Engineer: The target is a DSP-PTPase phosphatase fused to an NAD+ kinase domain-containing protein from Anaerolineae, possibly just one domain of it: MVDFYPVDVHQIEHFKQIREGLAIGGQPTTQQLQQLIAEGVEVVLQLHVDEAPYSINGERYELSQLGVVHLSMNVVLHQPTQSDLWHFFDFMDVYQGKNMFVHCADGFCASSMVALYLIAREGRSLDEARQMVLPGWHPSTAWLQLLDEMVPHSLS

The starting design is a 94-residue minibinder: SALEWRLSEASLPDGRTIVFLNLQTDEEPTEEQIEEAFEEFLAILRENPEYAGEPAGIVLSWDGEPRLAVILHLDGEEPRVEIMPLDEYYALLR

Here is the predicted structure of the unmutated complex.
């Protein structure tokens, strides 16, 4: 007999609940994904950092069988573009009001994207966004320049 | 020419998968640039048969912003192209 035990989603690498309806983290296991959905996650946004754009995505298949939206985007870590951030913001806006989990491999790209979203769309200061995302997240000059281009005066 | 693009996809609860090529240019892309991106997108789809039969699209972004969607309908004798505003594009995700 195989017993089922609830999985603690806080064991996902670098997991953090940003606010009601929004969490970030690194790559969850299948069991952790199932537990996130059982706890009310409706949308999972996966960031593929520096990966081939046509890779088969097993996470997509697993989530489609559970009735959850799975979104994926490729990201070039050291060369984010304004268009990359606008596409991310659009995904976030389309599912505004849904319980979302945004993740990459280790959680720090997710922190970058979500921090910029909090500033650009939710009116947070840079200092507030840094406190809300992962400890140890420090935006590179490229990310700060991109933020300044998209939301003038956000860095002052 | 230096075309930049990203792949995005959405898998919806009803079992559909929508795959998008996000074409990024400095200025509004020419028809030739769109055709070049379309050929590259089809090559990617051909190399990845798990996407066969799913809706496919190109999101055109220039001057840093997504502006227009081109939906490709490949289920008939000839490809059909549907150009739509971004708010209609976003409705495909719901």
């Amino acid at each position: 007999m195989v017993d089922f035990y609830p999985v603690d989603v806080h064991q996902i690498e670098h997991f953090k609940q940003i606010r009601e309806g929004l969490a970030i983290g690194g790559q969850p296991t299948t069991q952790q994904l199932q537990q996130l959905i059982a706890e009310g996650v409706e949308v999972v946004l996966q960031l593929h950092v520096d990966e081939a754009p046509y890779s088969i995505n097993g996470e997509r298949y697993e989530l489609s069988q559970l009735g959850v939206v799975h979104l994926s985007m490729n990201v070039v870590l050291h060369q984010p573009t304004q268009s990359d951030l606008w596409h991310f913001f659009d995904f976030m806006d389309v599912y505004q009001g849904k319980n979302m989990f945004v993740h990459c491999a280790d959680g720090f790209c997710a922190s970058s994207m979500v921090a910029l979203y909090l500033i650009a769309r939710e009116g947070r200061s840079l200092d507030e966004a840094r406190q809300m995302v992962l400890p140890g997240w420090h935006p590179s000059t490229a990310w700060l320049q991109l933020l300044d281009e998209m939301v003038p005066h956000s860095l002052s | 020419s230096a075309l930049e693009w990203r792949l995005s996809e959405a898998s919806l609860p009803d079992g559909r998968t929508i795959v998008f090529l996000n074409l990024q240019t400095d200025e509004e892309p020419t028809e030739e640039q769109i055709e070049e991106a379309f050929e590259e997108f089809l090559a990617i789809l051909r190399e990845n048969p798990e996407y066969a039969g799913e809706p496919a699209g190109i999101v055109l972004s220039w001057d840093g912003e997504p502006r227009l969607a081109v939906i490709l309908h490949l289920d008939g004798e000839e490809p059909r192209v549907e150009i739509m505003p971004l708010d209609e594009y976003y409705a495909l995700l719901r």

How does it sit?

Analyst: The structures and outcomes here are all computed, with no binding measured. The binder's first strand pairs with the target's backbone at H70, S72 and N74, while binder R6 and E9 form salt bridges with target D84 and R60, respectively. The binder's sheet and second helix lie against the target helix running from Q82 to Y95. This design is our initial reference.

Engineer: What do E9S and S61Y do together?

Analyst: Predicted binding is stronger, and both edits enter the reference. On the first strand, S9 keeps the backbone bond to target S72 and trades the R60 salt bridge for contact with target I56. On the third, Y61 replaces a hydrogen bond to target S83 with packing against S83 and W86. A ring plausibly suits that tryptophan, but either edit could be responsible.

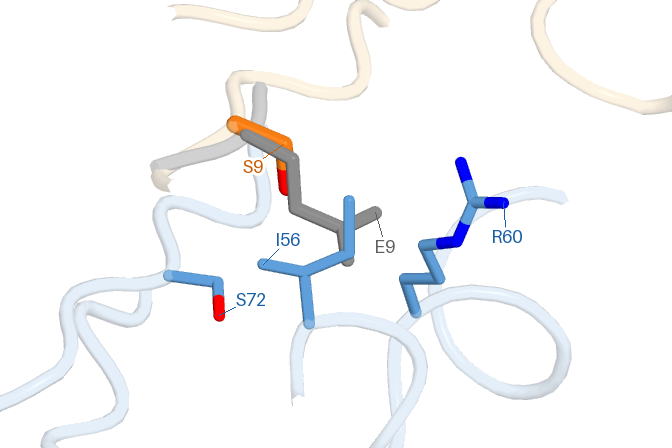
E9S beside target I56, R60 and S72, with the old side chain gray, the new one orange and target residues blue. Each close-up shows one of several predicted models, with close polar atoms joined by dashes; the description keeps to bonds found in a majority of the models.

Engineer: And Y51S with R94E?

Analyst: This mutant ranks worse. Loop position 51 still touches target I56, though serine offers less surface, and the binder's last residue loses its faint contact with target V94. Their effects cannot be separated.

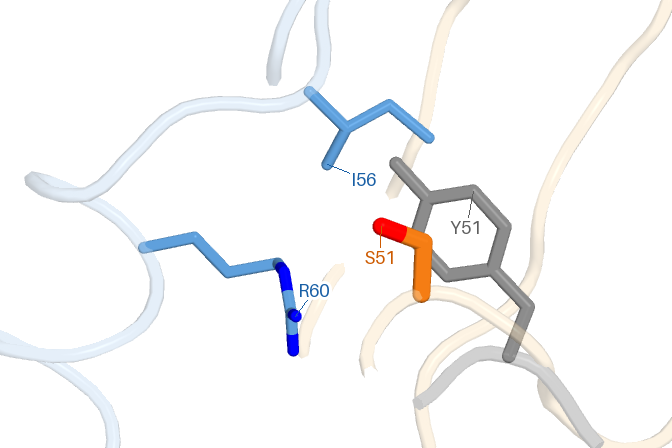
Y51S near target I56 and R60, with the old binder laid onto the new pose.

Engineer: What about R6Y and S11D on the first strand?

Analyst: Predicted binding is far weaker. Y6 reaches target S83 and H87 but gives up the salt bridge to D84. D11 keeps its backbone pairing and gains a salt bridge to target R60, so a new charge pair apparently need not make up for a lost one.

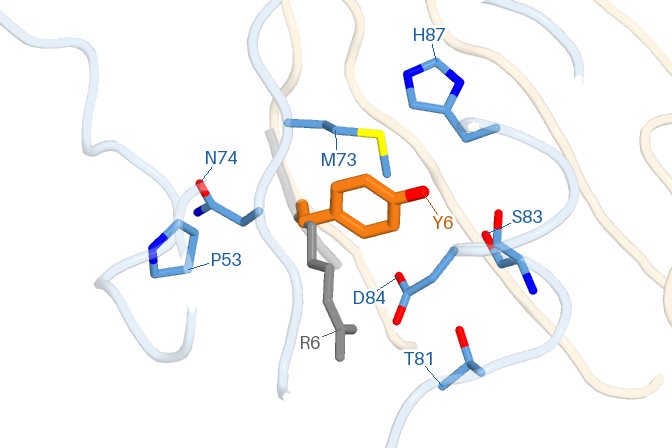
R6Y among target residues including S83, D84 and H87.

Engineer: How does E65Q fare?

Analyst: It ranks about the same, so the reference stays. This fourth-strand residue only grazes target Q82 and W86 as glutamate, and W86 as glutamine, suggesting its charge matters little.

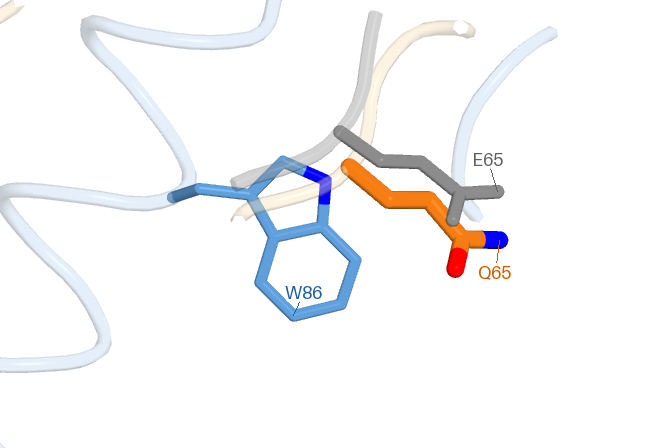
E65Q beside target W86.

Engineer: What happens with W5Y and L7F?

Analyst: The pair is computed to be favorable and is carried forward. Y5 loses the tryptophan's contacts with target P53 and Y54, while F7 rests on both, where leucine lay against Y54 and I56. Its backbone-to-backbone bond moves from target P53 to N74. The ring at 7 may take over the job of covering this target loop.

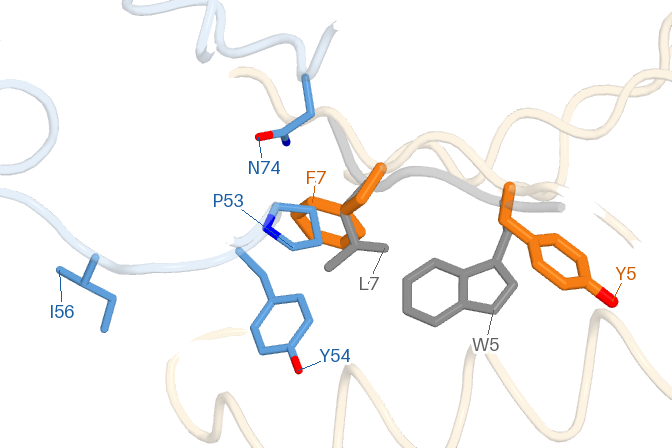
L7F and W5Y with target P53, Y54, I56 and N74.

Engineer: And F7L alone?

Analyst: That mutant is a poorer predicted binder. Leucine keeps the backbone bond to target N74 but touches Y54 and I56 instead of P53 and Y54. This isolates a preference for phenylalanine, perhaps because its flat face suits the target's proline and tyrosine rings.

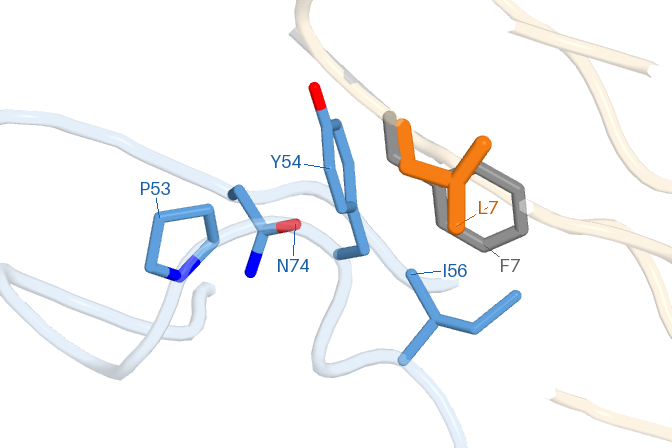
F7L with target P53, Y54, I56 and N74.

Engineer: What does F20H do on the second strand?

Analyst: It is predicted to destabilize the complex. F20 lies against target H87 and F91, whereas histidine merely brushes H87. A smaller, more polar ring probably covers this aromatic patch less well.

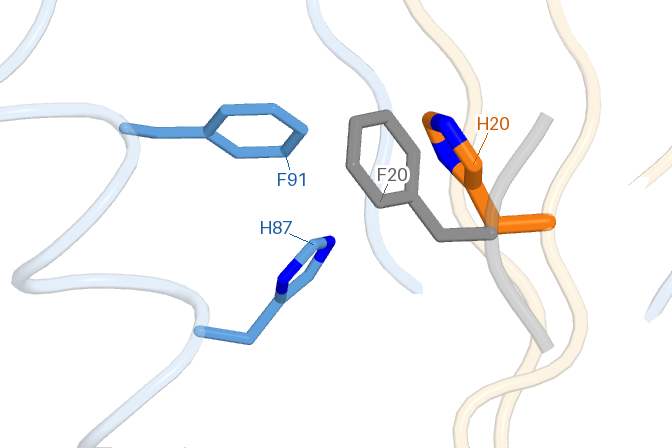
F20H facing target H87 and F91.

Engineer: How about A10G with Y61M?

Analyst: It ranks far worse. In the reference, A10 lightly touches target H70 and L71, and Y61 rests on target S83 and W86. The mutant cannot be placed reliably, so its contacts offer no explanation. Glycine might loosen the pairing strand, and methionine removes an aromatic ring.

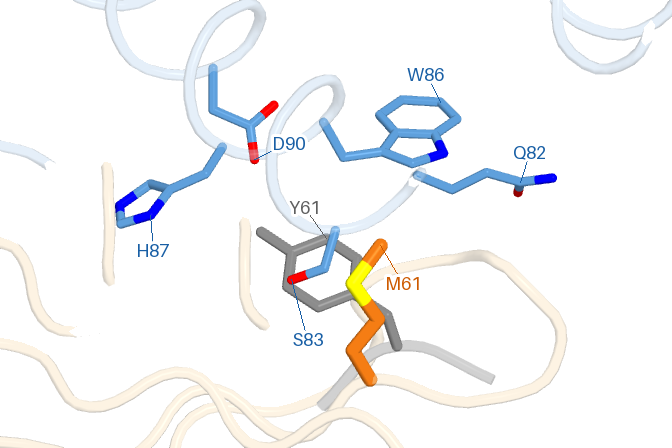
Y61M with target Q82, S83, W86, H87 and D90.

Engineer: And P13I, in the loop after the first strand?

Analyst: The edit is computed to be unfavorable. Proline fits against target G67, V68 and V69; isoleucine retains only V69. Binder L12 and F20 also lose their packing, suggesting that proline's rigidity helps seat other residues.

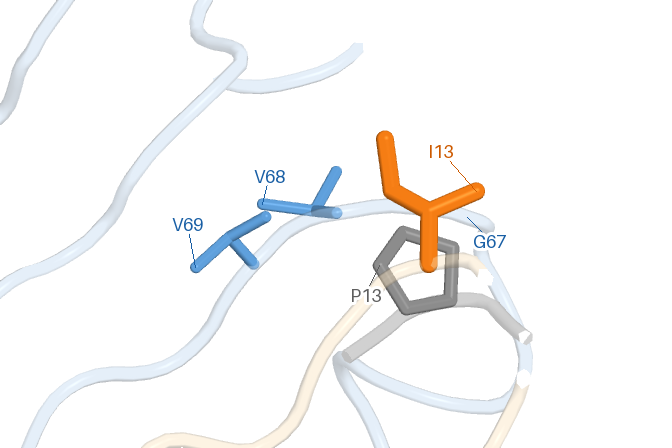
P13I beside target G67, V68 and V69.

Engineer: What comes of S8I plus S9E?

Analyst: This is a much poorer predicted binder. I8 packs against target M73, H87 and F91 but cannot make serine's hydrogen bond to H87. E9 regains the salt bridge to target R60, while binder S11 loses its hydrogen bond to that arginine. The added contacts may come at the expense of the strand's fit.

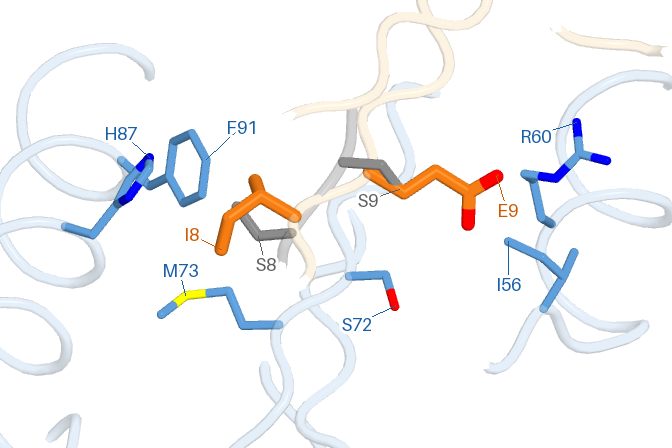
S8I and S9E with target residues including R60, M73, H87 and F91.

Engineer: What if S9E comes with A10Q?

Analyst: Predicted binding is again far weaker. E9 bridges to target R60, and Q10 reaches target L71, F91 and Y95. As before, binder S11, L12 and P13 each lose a contact. That casts suspicion on the shared E9, though neither mutant isolates it.

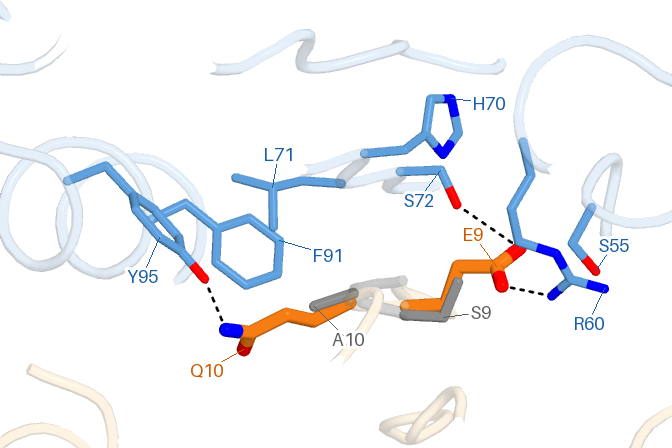
S9E and A10Q with target residues including R60, L71, S72, F91 and Y95.

Engineer: How does P13M compare with the reference?

Analyst: It ranks far worse. Like isoleucine, methionine holds target V69 but loses G67 and V68, and the packing of binder L12 and F20 goes too. Hydrophobic bulk seems no substitute for proline's shape.

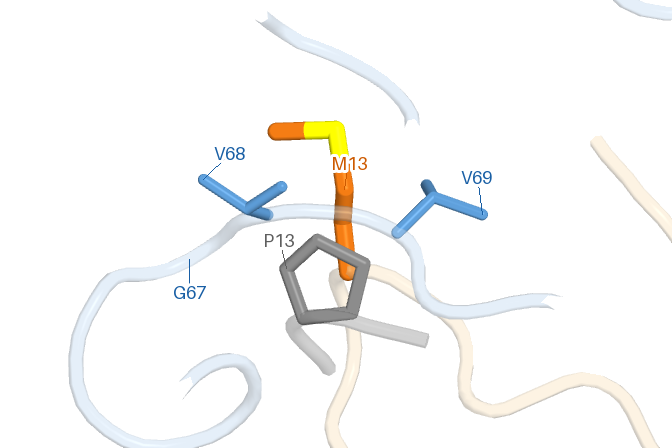
P13M beside target G67, V68 and V69.

Engineer: And R6V?

Analyst: It is computed to be strongly unfavorable. Arginine lies against target V76, hydrogen-bonds to the Q79 backbone and pairs with D84. Valine only skims target N74, S83 and D84. This single edit suggests that the site needs arginine's reach and positive charge.

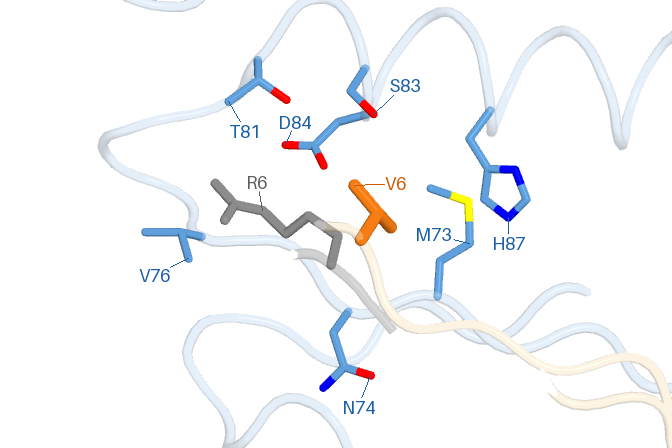
R6V among target residues including N74, V76, S83 and D84.

Engineer: What about Q24F with R94N?

Analyst: Together they are predicted to destabilize the complex. On the second strand, F24 touches target S83 and H87 but forfeits glutamine's hydrogen bonds to the Q82 and S83 backbone. The binder's last residue shifts from grazing target V94 to resting on Y95. The lost hydrogen bonds are one possible cause.

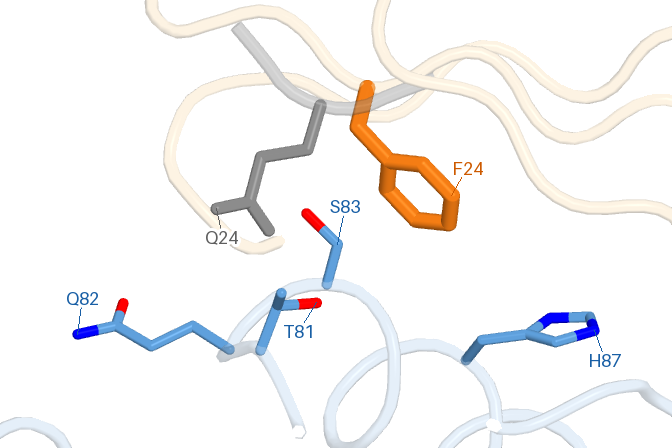
Q24F with target T81, Q82, S83 and H87.

Engineer: How do A10V and L12A fare?

Analyst: Predicted binding is much weaker. V10 gains packing on target L71 and F91, while A12 gives up leucine's contact with target V69 and just brushes V68. Binder Y90 also loses target H87 and F91. Crowding at 10 or lost coverage at 12 could explain it.

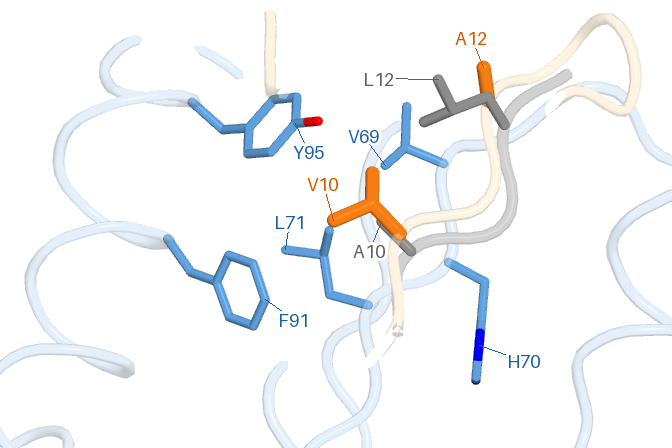
A10V and L12A with target V69, H70, L71, F91 and Y95.

Engineer: What does L72V do on the binder's fourth strand?

Analyst: It is predicted to stabilize the complex and joins the reference. Neither side chain has a steady contact with the target, although binder S8 gains a hydrogen bond to the backbone of target S72. Any effect is presumably indirect, and the contacts do not show how it arises.

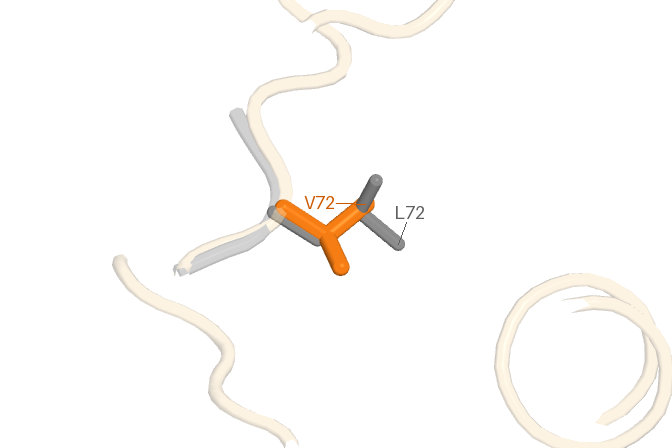
L72V, with no target residue near enough to draw.

Engineer: And S1P with F7L?

Analyst: That mutant ranks far worse. Position 1 makes no steady target contact either way. L7 still touches target Y54 and pairs with N74, but binder S8 loses its bond to target S72. The direction agrees with F7L alone, though the contacts hardly explain the size and S1P may contribute.

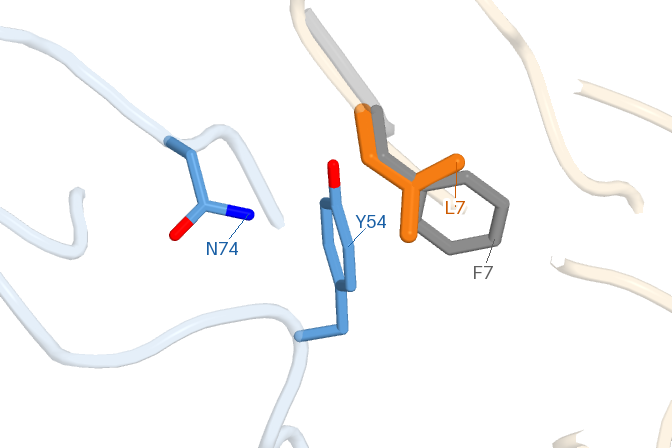
F7L beside target Y54 and N74.

Engineer: Which design is best overall?

Analyst: The one carrying W5Y, L7F, E9S, S61Y and L72V, a far better predicted binder than the start, with a confidently modelled interface: SALEYRFSSASLPDGRTIVFLNLQTDEEPTEEQIEEAFEEFLAILRENPEYAGEPAGIVLYWDGEPRLAVIVHLDGEEPRVEIMPLDEYYALLR

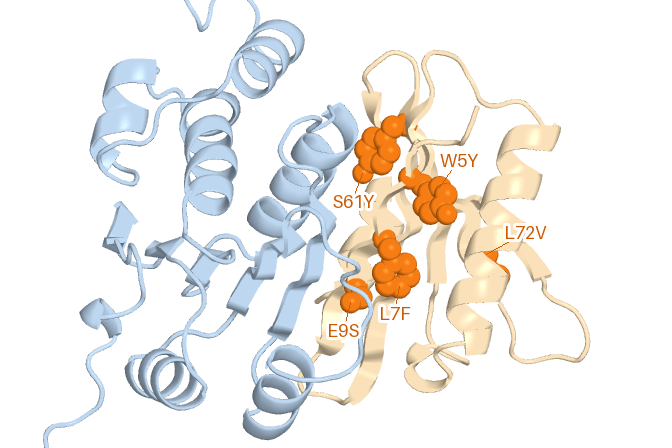
The final complex, with the target pale blue, the binder pale orange and side chains that differ from the start as orange spheres.

Engineer: So what does this target want from a binder?

Analyst: The predictions favor a strand paired along target H70 to N74. Single edits support a long, positive R6 for target D84, an aromatic F7 by target Y54, a rigid P13 against target G67 to V69, and a nonpolar F20 ring on target H87 and F91. They also favor valine over leucine at binder position 72, away from the interface.

Paired edits point less firmly to small residues at binder positions 8 to 10, leucine at 12, a hydrogen-bonding Q24 and an aromatic Y61 beside target W86. Binder Y90 and L93 also cover the target helix, though no edit probes them. The predictions argue against replacing R6 or P13, putting leucine at 7 or histidine at 20 and, more tentatively, adding bulk or negative charge to the middle of the pairing strand, even when that creates new contacts.